# Substitutions in a minibinder against methionyl-tRNA formyltransferase

The starting design is a 91-residue minibinder modelled against bacterial methionyl-tRNA formyltransferase.

Target sequence: MTRIVFMGTPDFSVPVLRRIIDDGYEVIGVVTQPDRPVGRKKVLTPPPVKVEALKQGIPVYQPEKIRQKEEMEKILSLNPDLIITAAFGQILPKEILDAPKHGCINVHASLLPELRGGAPI

Starting design: MLRINARIRYKSGSVERRRRLIIIYAKRVSPELLNKIISLIFAAIIEDITGYPYEVPFNIETITITPRELRGDIEVTVDYSVEEVDEDENQ

The binder's second strand pairs with the target through backbone hydrogen bonds to Cys104, Asn106, His108 and Ser110. Its helix covers a largely hydrophobic target surface that includes Ile20, Tyr25, Leu82, Ile105 and Val107, while binder Glu55 forms a salt bridge with target Arg19. All structures and outcomes here are computed, and no affinity has been measured.

Each step makes several substitutions in the best design so far, so explanations are inferences. Residues belong to the binder unless marked as the target's.

## Step 1: tyrosine in place of Leu21, valine of Ile22, methionine of Ile37, phenylalanine of Asn90

Leu21 bonds to the target Ser110 backbone, Ile22 meets target Phe12 and Ala109, and Ile37 lies against target Tyr25, Leu82, Ile84 and Ile105. Asn90 only grazes the target. Predicted binding is improved, and all four substitutions are carried forward.

Phe90 rests against target Leu97, Cys104, Ile105 and Asn106, with a backbone hydrogen bond to the last, and Gln91 now reaches target Leu92. Tyr21 keeps its backbone bond, while Val22 and Met37 touch less than their predecessors. Burial of the new aromatic ring at position 90 is a plausible source of the gain.

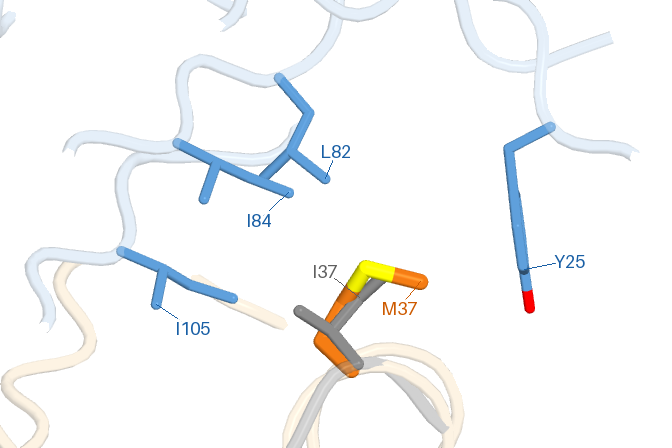
Methionine in place of Ile37 beside target Tyr25, Leu82, Ile84 and Ile105, with the old side chain gray, the new one orange and target residues blue. Throughout, dashed lines are the polar contacts of just the one model drawn; a bond that most other predictions lack is treated as absent in the text.

## Step 2: asparagine in place of Arg20, asparagine of Asp48, glutamine of Arg68, leucine of Phe90

Arg20 touches target Leu111, Asp48 touches target Pro15, Arg68 sits near the like-charged target Arg19, and Phe90 covers the patch around target Leu97. The variant comes out behind in the prediction and is dropped.

Both asparagines keep the old contacts, but Leu90 hardly reaches its patch, suggesting that leucine is too small. Gln68 removes the charge pairing, yet Tyr54 and Glu55 lose their bonds to target Arg19.

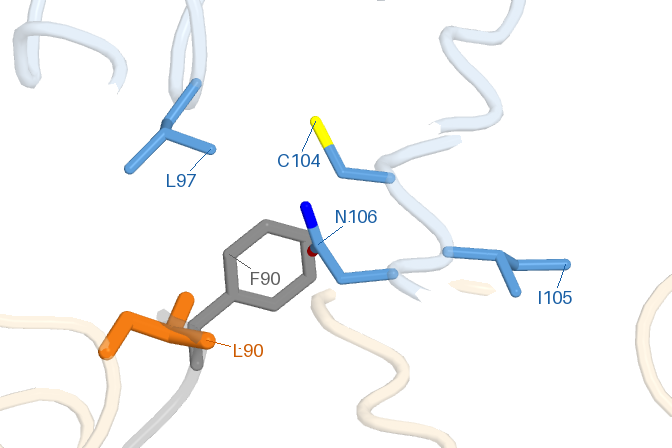
Leucine in place of Phe90, with target Leu97, Cys104, Ile105 and Asn106.

## Step 3: glutamate in place of Arg20, threonine of Ile23, alanine of Leu40, leucine of Ile74

Arg20 contacts target Leu111, Ile23 pairs with the target His108 backbone, and Leu40 meets target Ile20 and Tyr25. Ile74 has no lasting target contact. Predicted binding is essentially unchanged, so the step 1 design stays.

Thr23 keeps the backbone bond, as suits another strand-favoring, β-branched residue. Glu20 and Ala40 give up contacts, which may therefore matter little.

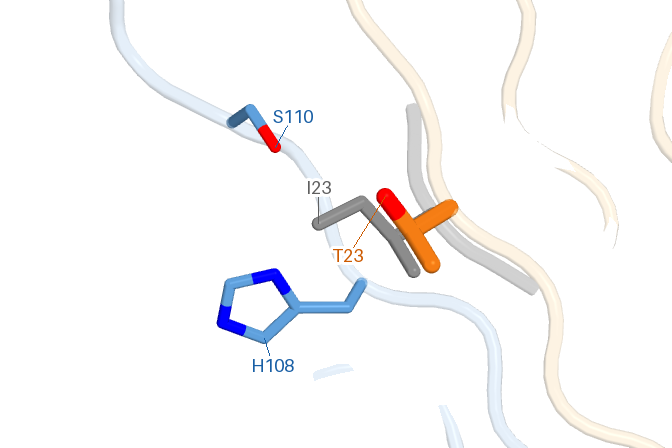
Threonine in place of Ile23, with target His108 and Ser110.

## Step 4: histidine in place of Arg28, lysine of Val29, methionine of Glu47, phenylalanine of Gln91

Arg28 hydrogen-bonds to the backbone of target Leu97 and Pro100, and Val29 touches target Gly103 and Ile105. Glu47 skims target Arg19, while Gln91 holds target Ile91 and Leu92. Predicted affinity is much lower, and the substitutions are discarded.

Lys29 gains a backbone bond to target His102, but His28, Phe90 and Phe91 lack the earlier hydrogen bonds. Histidine probably cannot match arginine's reach toward the backbone carbonyls.

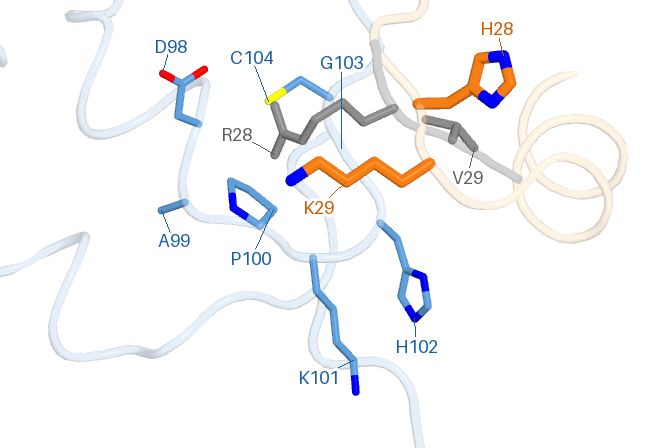
Lysine in place of Val29 and histidine in place of Arg28, with target Asp98 through Cys104.

## Step 5: tyrosine in place of Leu33, arginine of Met37, glutamate of Asp48, leucine of Arg68

Leu33 contacts target Leu82 and His102, and Met37 contacts target Tyr25, Leu82 and Ile105. Asp48 adjoins target Pro15, and Arg68 is near target Arg19. This is a poorer predicted binder and is not kept.

Tyr33 and Arg37 add hydrogen bonds to target Thr2 and Tyr25, respectively. These may not repay the cost of putting a charge on a hydrophobic patch, and Glu55 also loses its salt bridge.

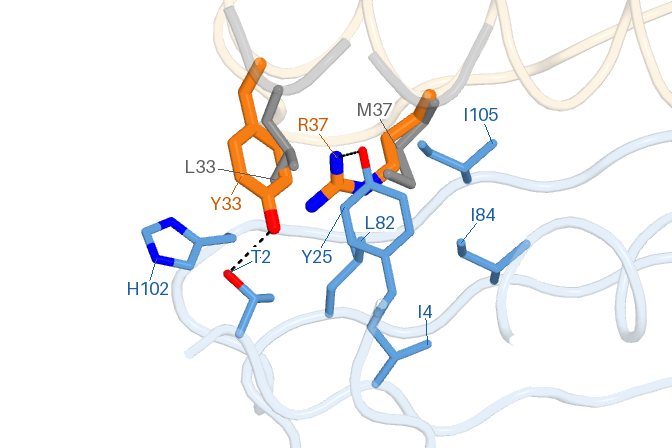
Arginine in place of Met37 and tyrosine in place of Leu33, with target Thr2, Tyr25, Leu82, His102 and Ile105.

## Step 6: leucine in place of Tyr21, isoleucine of Val22, glutamate of Lys27, isoleucine of Met37

Three starting residues return. Tyr21 and Lys27 pair with the target backbone, Val22 brushes the target strand, and Met37 lies by target Leu82. Predicted binding is reduced, and the step 1 design stands.

The restored residues recover their original contacts, but the Tyr54 and Glu55 bonds to target Arg19 disappear. Glu27 keeps its backbone bond, though it may repel target Asp98, the starting design's salt-bridge partner for Lys27.

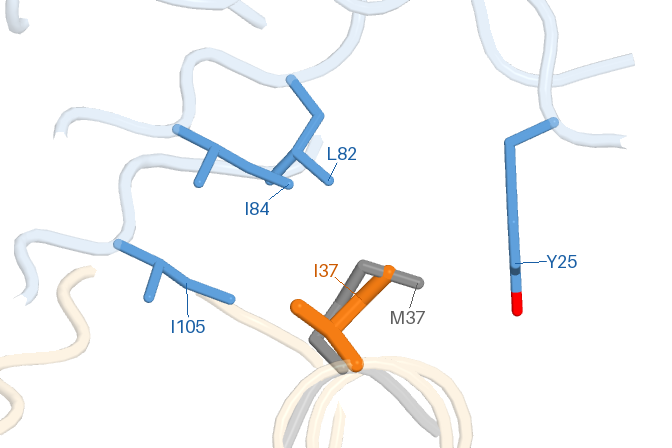
Isoleucine in place of Met37, with target Tyr25, Leu82, Ile84 and Ile105.

## Step 7: phenylalanine in place of Arg20, arginine of Ile24, glutamate of Asp48, tyrosine of Arg68

Arg20, Ile24 and Asp48 touch target Leu111, Val107 and Pro15, respectively, and Arg68 neighbors target Arg19. The variant falls far behind in the prediction and is set aside.

The binder shifts and its strand slips by one residue: positions 20, 22 and 24 take over the backbone bonds of 21, 23 and 25. Arginine's poor fit against hydrophobic target Val107 could drive the slip.

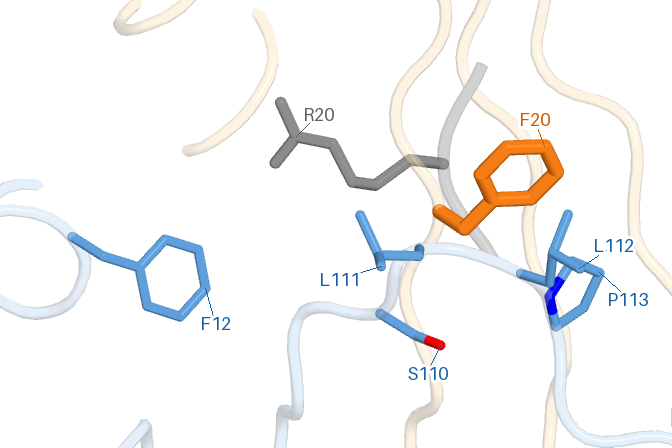
Phenylalanine in place of Arg20, with target Phe12 and Ser110 through Pro113.

## Step 8: valine in place of Ser12, threonine of Ile23, alanine of Leu40, serine of Pro57

Ser12 and Pro57 make no stable target contact. Ile23 pairs with target His108, and Leu40 meets target Ile20 and Tyr25. Predicted affinity is higher, and this becomes the best design so far, with all four substitutions retained.

Thr23 and Ala40 behave as in step 3, and neither Val12 nor Ser57 engages the target. The contacts do not explain the gain, which might arise within the binder's own fold.

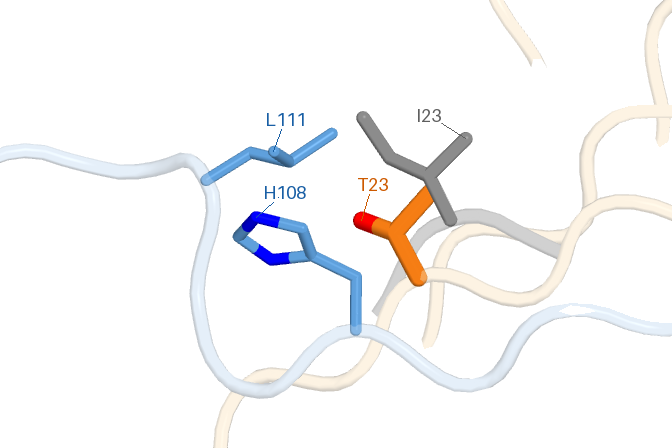
Threonine in place of Ile23, with target His108 and Leu111.

## Step 9: tyrosine in place of Arg28, alanine of Glu55, tyrosine of Arg68, serine of Gln91

Arg28 and Gln91 hydrogen-bond to the target backbone, Glu55 forms a salt bridge with target Arg19, and Arg68 lies near that same residue. The result is a poorer predicted binder, which is dropped.

Ser91 finds target His108, but Tyr28 makes only glancing contact, and target Arg19 loses its salt bridges with positions 47 and 55. One new hydrogen bond probably cannot offset these losses.

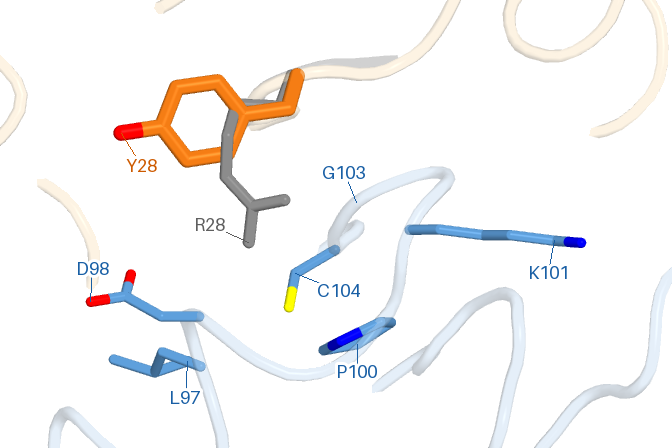
Tyrosine in place of Arg28, with target Leu97, Asp98, Pro100 and Gly103.

## Step 10: methionine in place of Lys27, glutamate of Met37, phenylalanine of Ile41, glutamine of Ala43

In the best design so far, Lys27 forms a salt bridge with target Asp98. Met37 covers target Tyr25, Leu82 and Ile105, Ile41 meets target Val107, and Ala43 grazes target Arg19. Predicted binding is sharply reduced, and nothing is retained.

Phe41 spreads to target Val16, Ile20, Ile84 and Ile105, and Glu37 hydrogen-bonds to target Tyr25. However, the salt bridges from positions 27 and 55 vanish. Burying a carboxylate at 37 is likely costly, and the ring may crowd the helix.

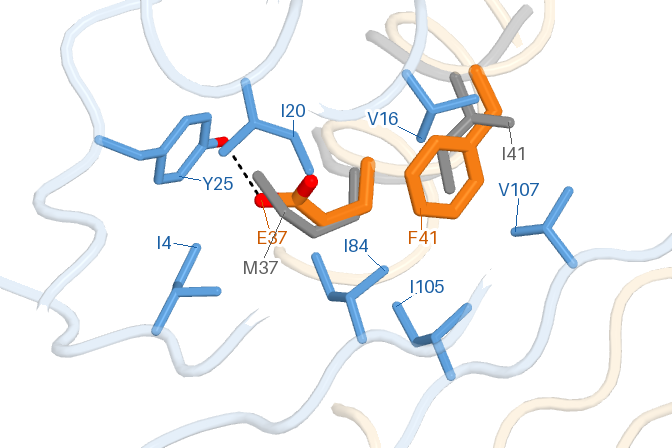
Glutamate in place of Met37 and phenylalanine in place of Ile41, with target Val16, Ile20, Tyr25, Ile84, Ile105 and Val107.

## Step 11: tyrosine in place of Ala6, phenylalanine of Arg7, tyrosine of Thr23, histidine of Ile24

Arg7 rests against target Ile121, which Ala6 only brushes. Thr23 pairs with target His108, and Ile24 touches target Val107. Predicted affinity is far lower, so the step 8 design remains.

Tyr23 and His24 preserve their contacts, while those with target Ile121 and the Glu47 salt bridge are lost. This hardly explains so large a drop, though polar histidine may suit target Val107 poorly.

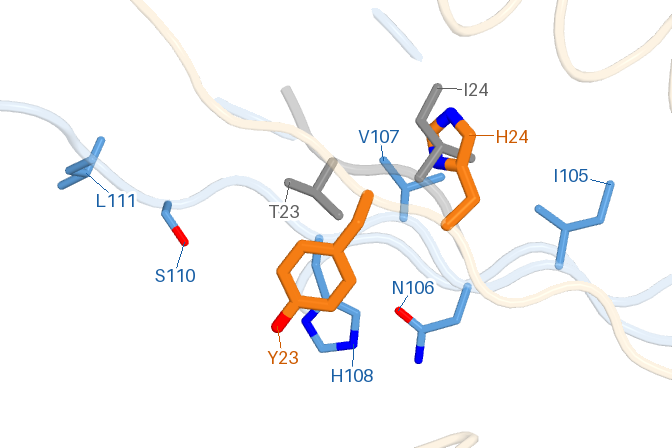
Tyrosine in place of Thr23 and histidine in place of Ile24, with target Ile105 through His108.

## Step 12: lysine in place of Arg28, tryptophan of Leu33, valine of Ala43, methionine of Ala44

Arg28 bonds to target Leu97 and Pro100, and Leu33 meets target Leu82 and His102. Ala44 nestles against target Pro15, Val16 and Arg19, with Ala43 skimming the last. The variant comes out behind in the prediction and is discarded.

Trp33 and Val43 add contacts, but Lys28 loses both hydrogen bonds, suggesting that charge alone cannot replace the guanidinium group. Ile24 and Asp48 also lose contact, perhaps because bulkier helix residues push the surfaces apart.

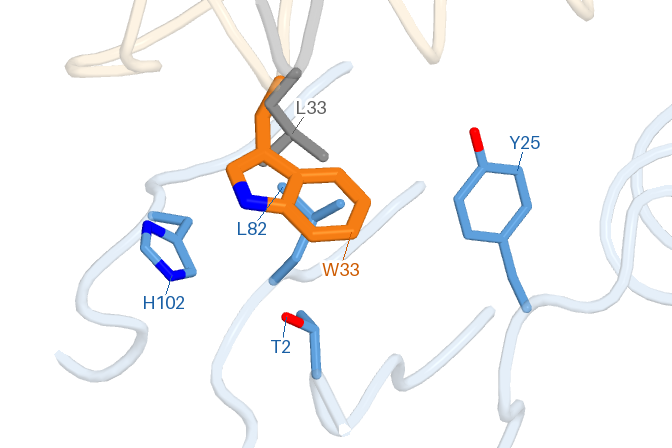
Tryptophan in place of Leu33, with target Thr2, Tyr25, Leu82 and His102.

## Step 13: leucine in place of Tyr25, valine of Ala26, aspartate of Glu55, proline of Gln91

Tyr25 pairs with the target Asn106 backbone, and Ala26 brushes target Cys104 and Ile105. Glu55 binds target Arg19, and Gln91 holds target Ile91 and Leu92. Predicted binding is about the same, and the step 8 design is kept.

Leu25 preserves the backbone bond, Asp55 preserves the salt bridge, and Pro91 touches target Asn106. The Gln91 hydrogen bond and the Lys27 and Glu47 salt bridges disappear, so they seem dispensable here.

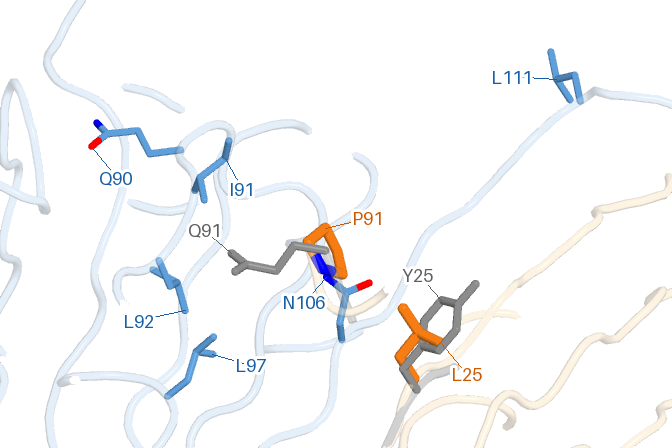
Proline in place of Gln91 and leucine in place of Tyr25, with target Ile91, Leu92, Leu97 and Asn106.

## Step 14: glycine in place of Thr23, lysine of Tyr54, lysine of Tyr80, leucine of Phe90

Thr23 and Tyr54 make backbone hydrogen bonds to target His108 and Arg19, respectively. Tyr80 grazes target Ile121, and Phe90 covers the patch around target Leu97. This is a much poorer predicted binder and goes no further.

The binder moves, Leu90 leaves the target, and the bonds from positions 54 and 55 to target Arg19 are lost. Gly23 still pairs, but its flexibility may weaken the strand, while Lys54 may repel the arginine.

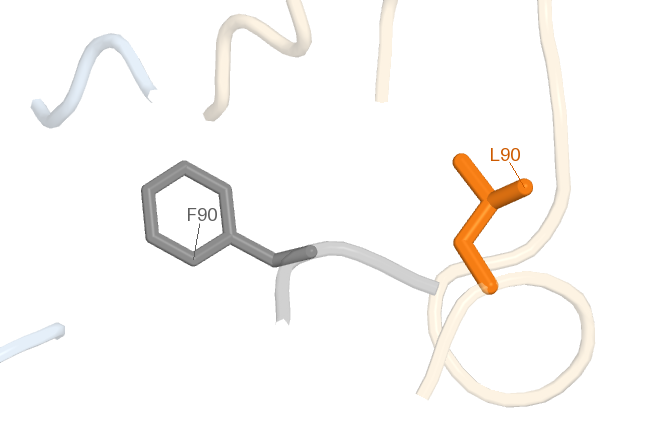
Leucine in place of Phe90, with the old binder laid onto the new pose and no target residue near enough to draw.

## Step 15: histidine in place of Arg28, alanine of Val29, lysine of Phe90, leucine of Gln91

Arg28 and Val29 hold the target loop around Gly103, while Phe90 and Gln91 contact target Leu97 and Leu92, respectively. Predicted affinity is lower, and the substitutions are dropped.

His28 again lacks the hydrogen bonds, Ala29 touches target His102, and Lys90 moves to target Ile91. Leu91 takes over much of the Phe90 patch, which may partly cushion the loss.

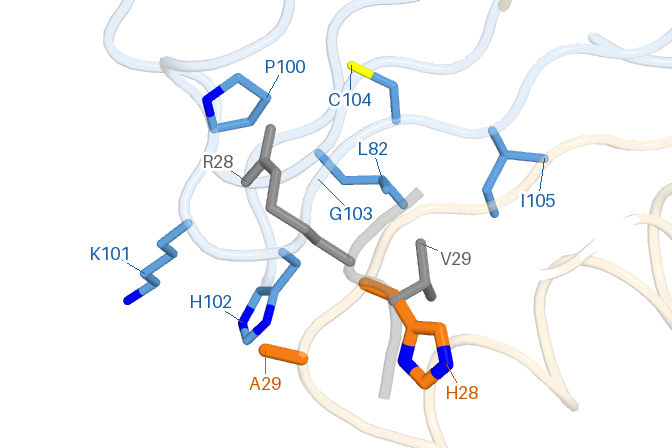
Histidine in place of Arg28 and alanine in place of Val29, with target Pro100 through Ile105.

## Step 16: glutamine in place of Ile24, histidine of Tyr25, glutamine of Arg28, aspartate of Ala43

Ile24 meets target Val107, Tyr25 pairs with target Asn106, Arg28 bonds to target Leu97 and Pro100, and Ala43 skims target Arg19. Predicted binding is greatly reduced, leaving the step 8 design in place.

The binder shifts, positions 24, 25 and 28 disengage, and the backbone bonds from 21 and 23 break. Removing a hydrophobic anchor and the arginine together probably undoes the strand pairing.

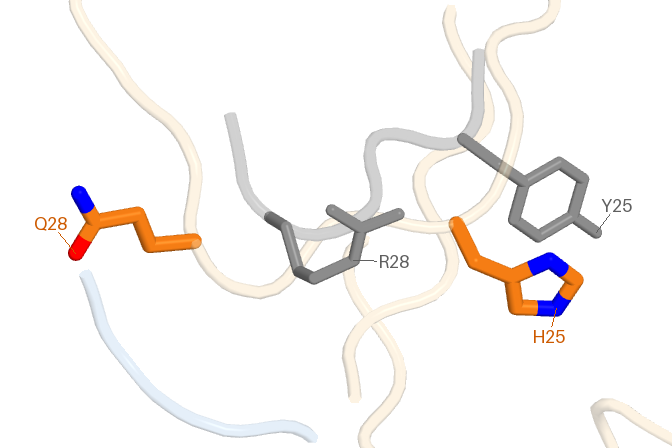
Glutamine in place of Arg28 and histidine in place of Tyr25, with the old binder laid onto the new pose and no target residue near enough to draw.

## Step 17: lysine in place of Arg7, valine of Ile24, alanine of Val29, phenylalanine of Leu33

Arg7, Ile24 and Val29 touch target Ile121, Val107 and Gly103, respectively, and Leu33 meets target Leu82 and His102. The variant comes out behind in the prediction and is not kept.

Ala29 gains a backbone bond to target His102, and Phe33 reaches target Thr2. Lys7 loses its contact, however, and Val24 only grazes target Val107, suggesting that even one carbon less loosens the fit.

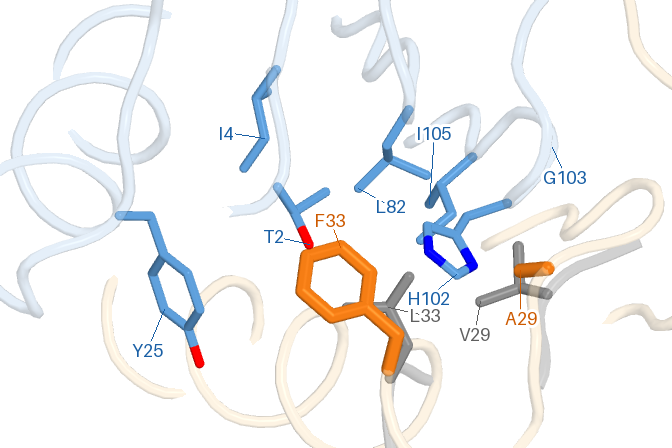
Phenylalanine in place of Leu33 and alanine in place of Val29, with target Thr2, Leu82, His102 and Gly103.

## The final design and what the target favors

The best design overall comes from step 8. It carries Val12, Tyr21, Val22, Thr23, Met37, Ala40, Ser57 and Phe90, is a better predicted binder than the start, and has a confidently modelled interface.

Final design: MLRINARIRYKVGSVERRRRYVTIYAKRVSPELLNKMISAIFAAIIEDITGYPYEVSFNIETITITPRELRGDIEVTVDYSVEEVDEDEFQ

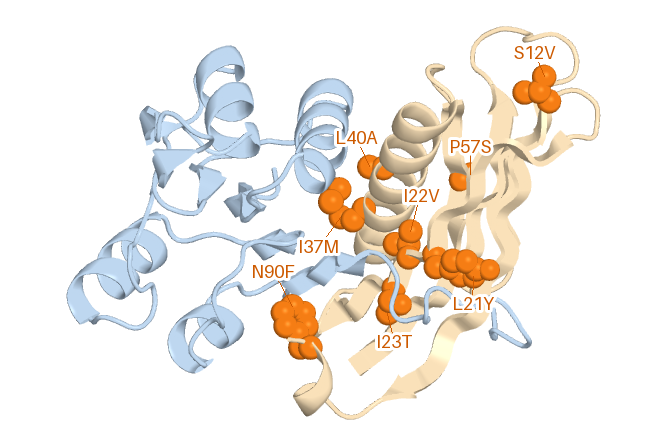
The final complex, with the target pale blue, the binder pale orange and side chains that differ from the start as orange spheres.

No substitution is tested alone, so these preferences rest on recurring patterns. The predictions favor a strand whose positions 21, 23, 25 and 27 pair with target Ser110, His108, Asn106 and Cys104. Threonine or isoleucine serves at 23, and tyrosine or leucine at 25. Position 24 favors isoleucine against target Val107, with every polar replacement accompanying a large predicted loss.

At the rim, the predictions favor arginine at 28 for the backbone of target Leu97 and Pro100, phenylalanine at 90 beside target Leu97, and an acidic residue at 55 for target Arg19. On the helix, they favor moderately sized hydrophobic side chains, namely Leu33, Met37 and Ile41, with a small Ala44.

They disfavor charge at 37, extra bulk on that helix face and glycine in the paired strand. Added contacts alone do not assure better predicted binding, and no variant that removes the like charge at Arg68 comes out ahead.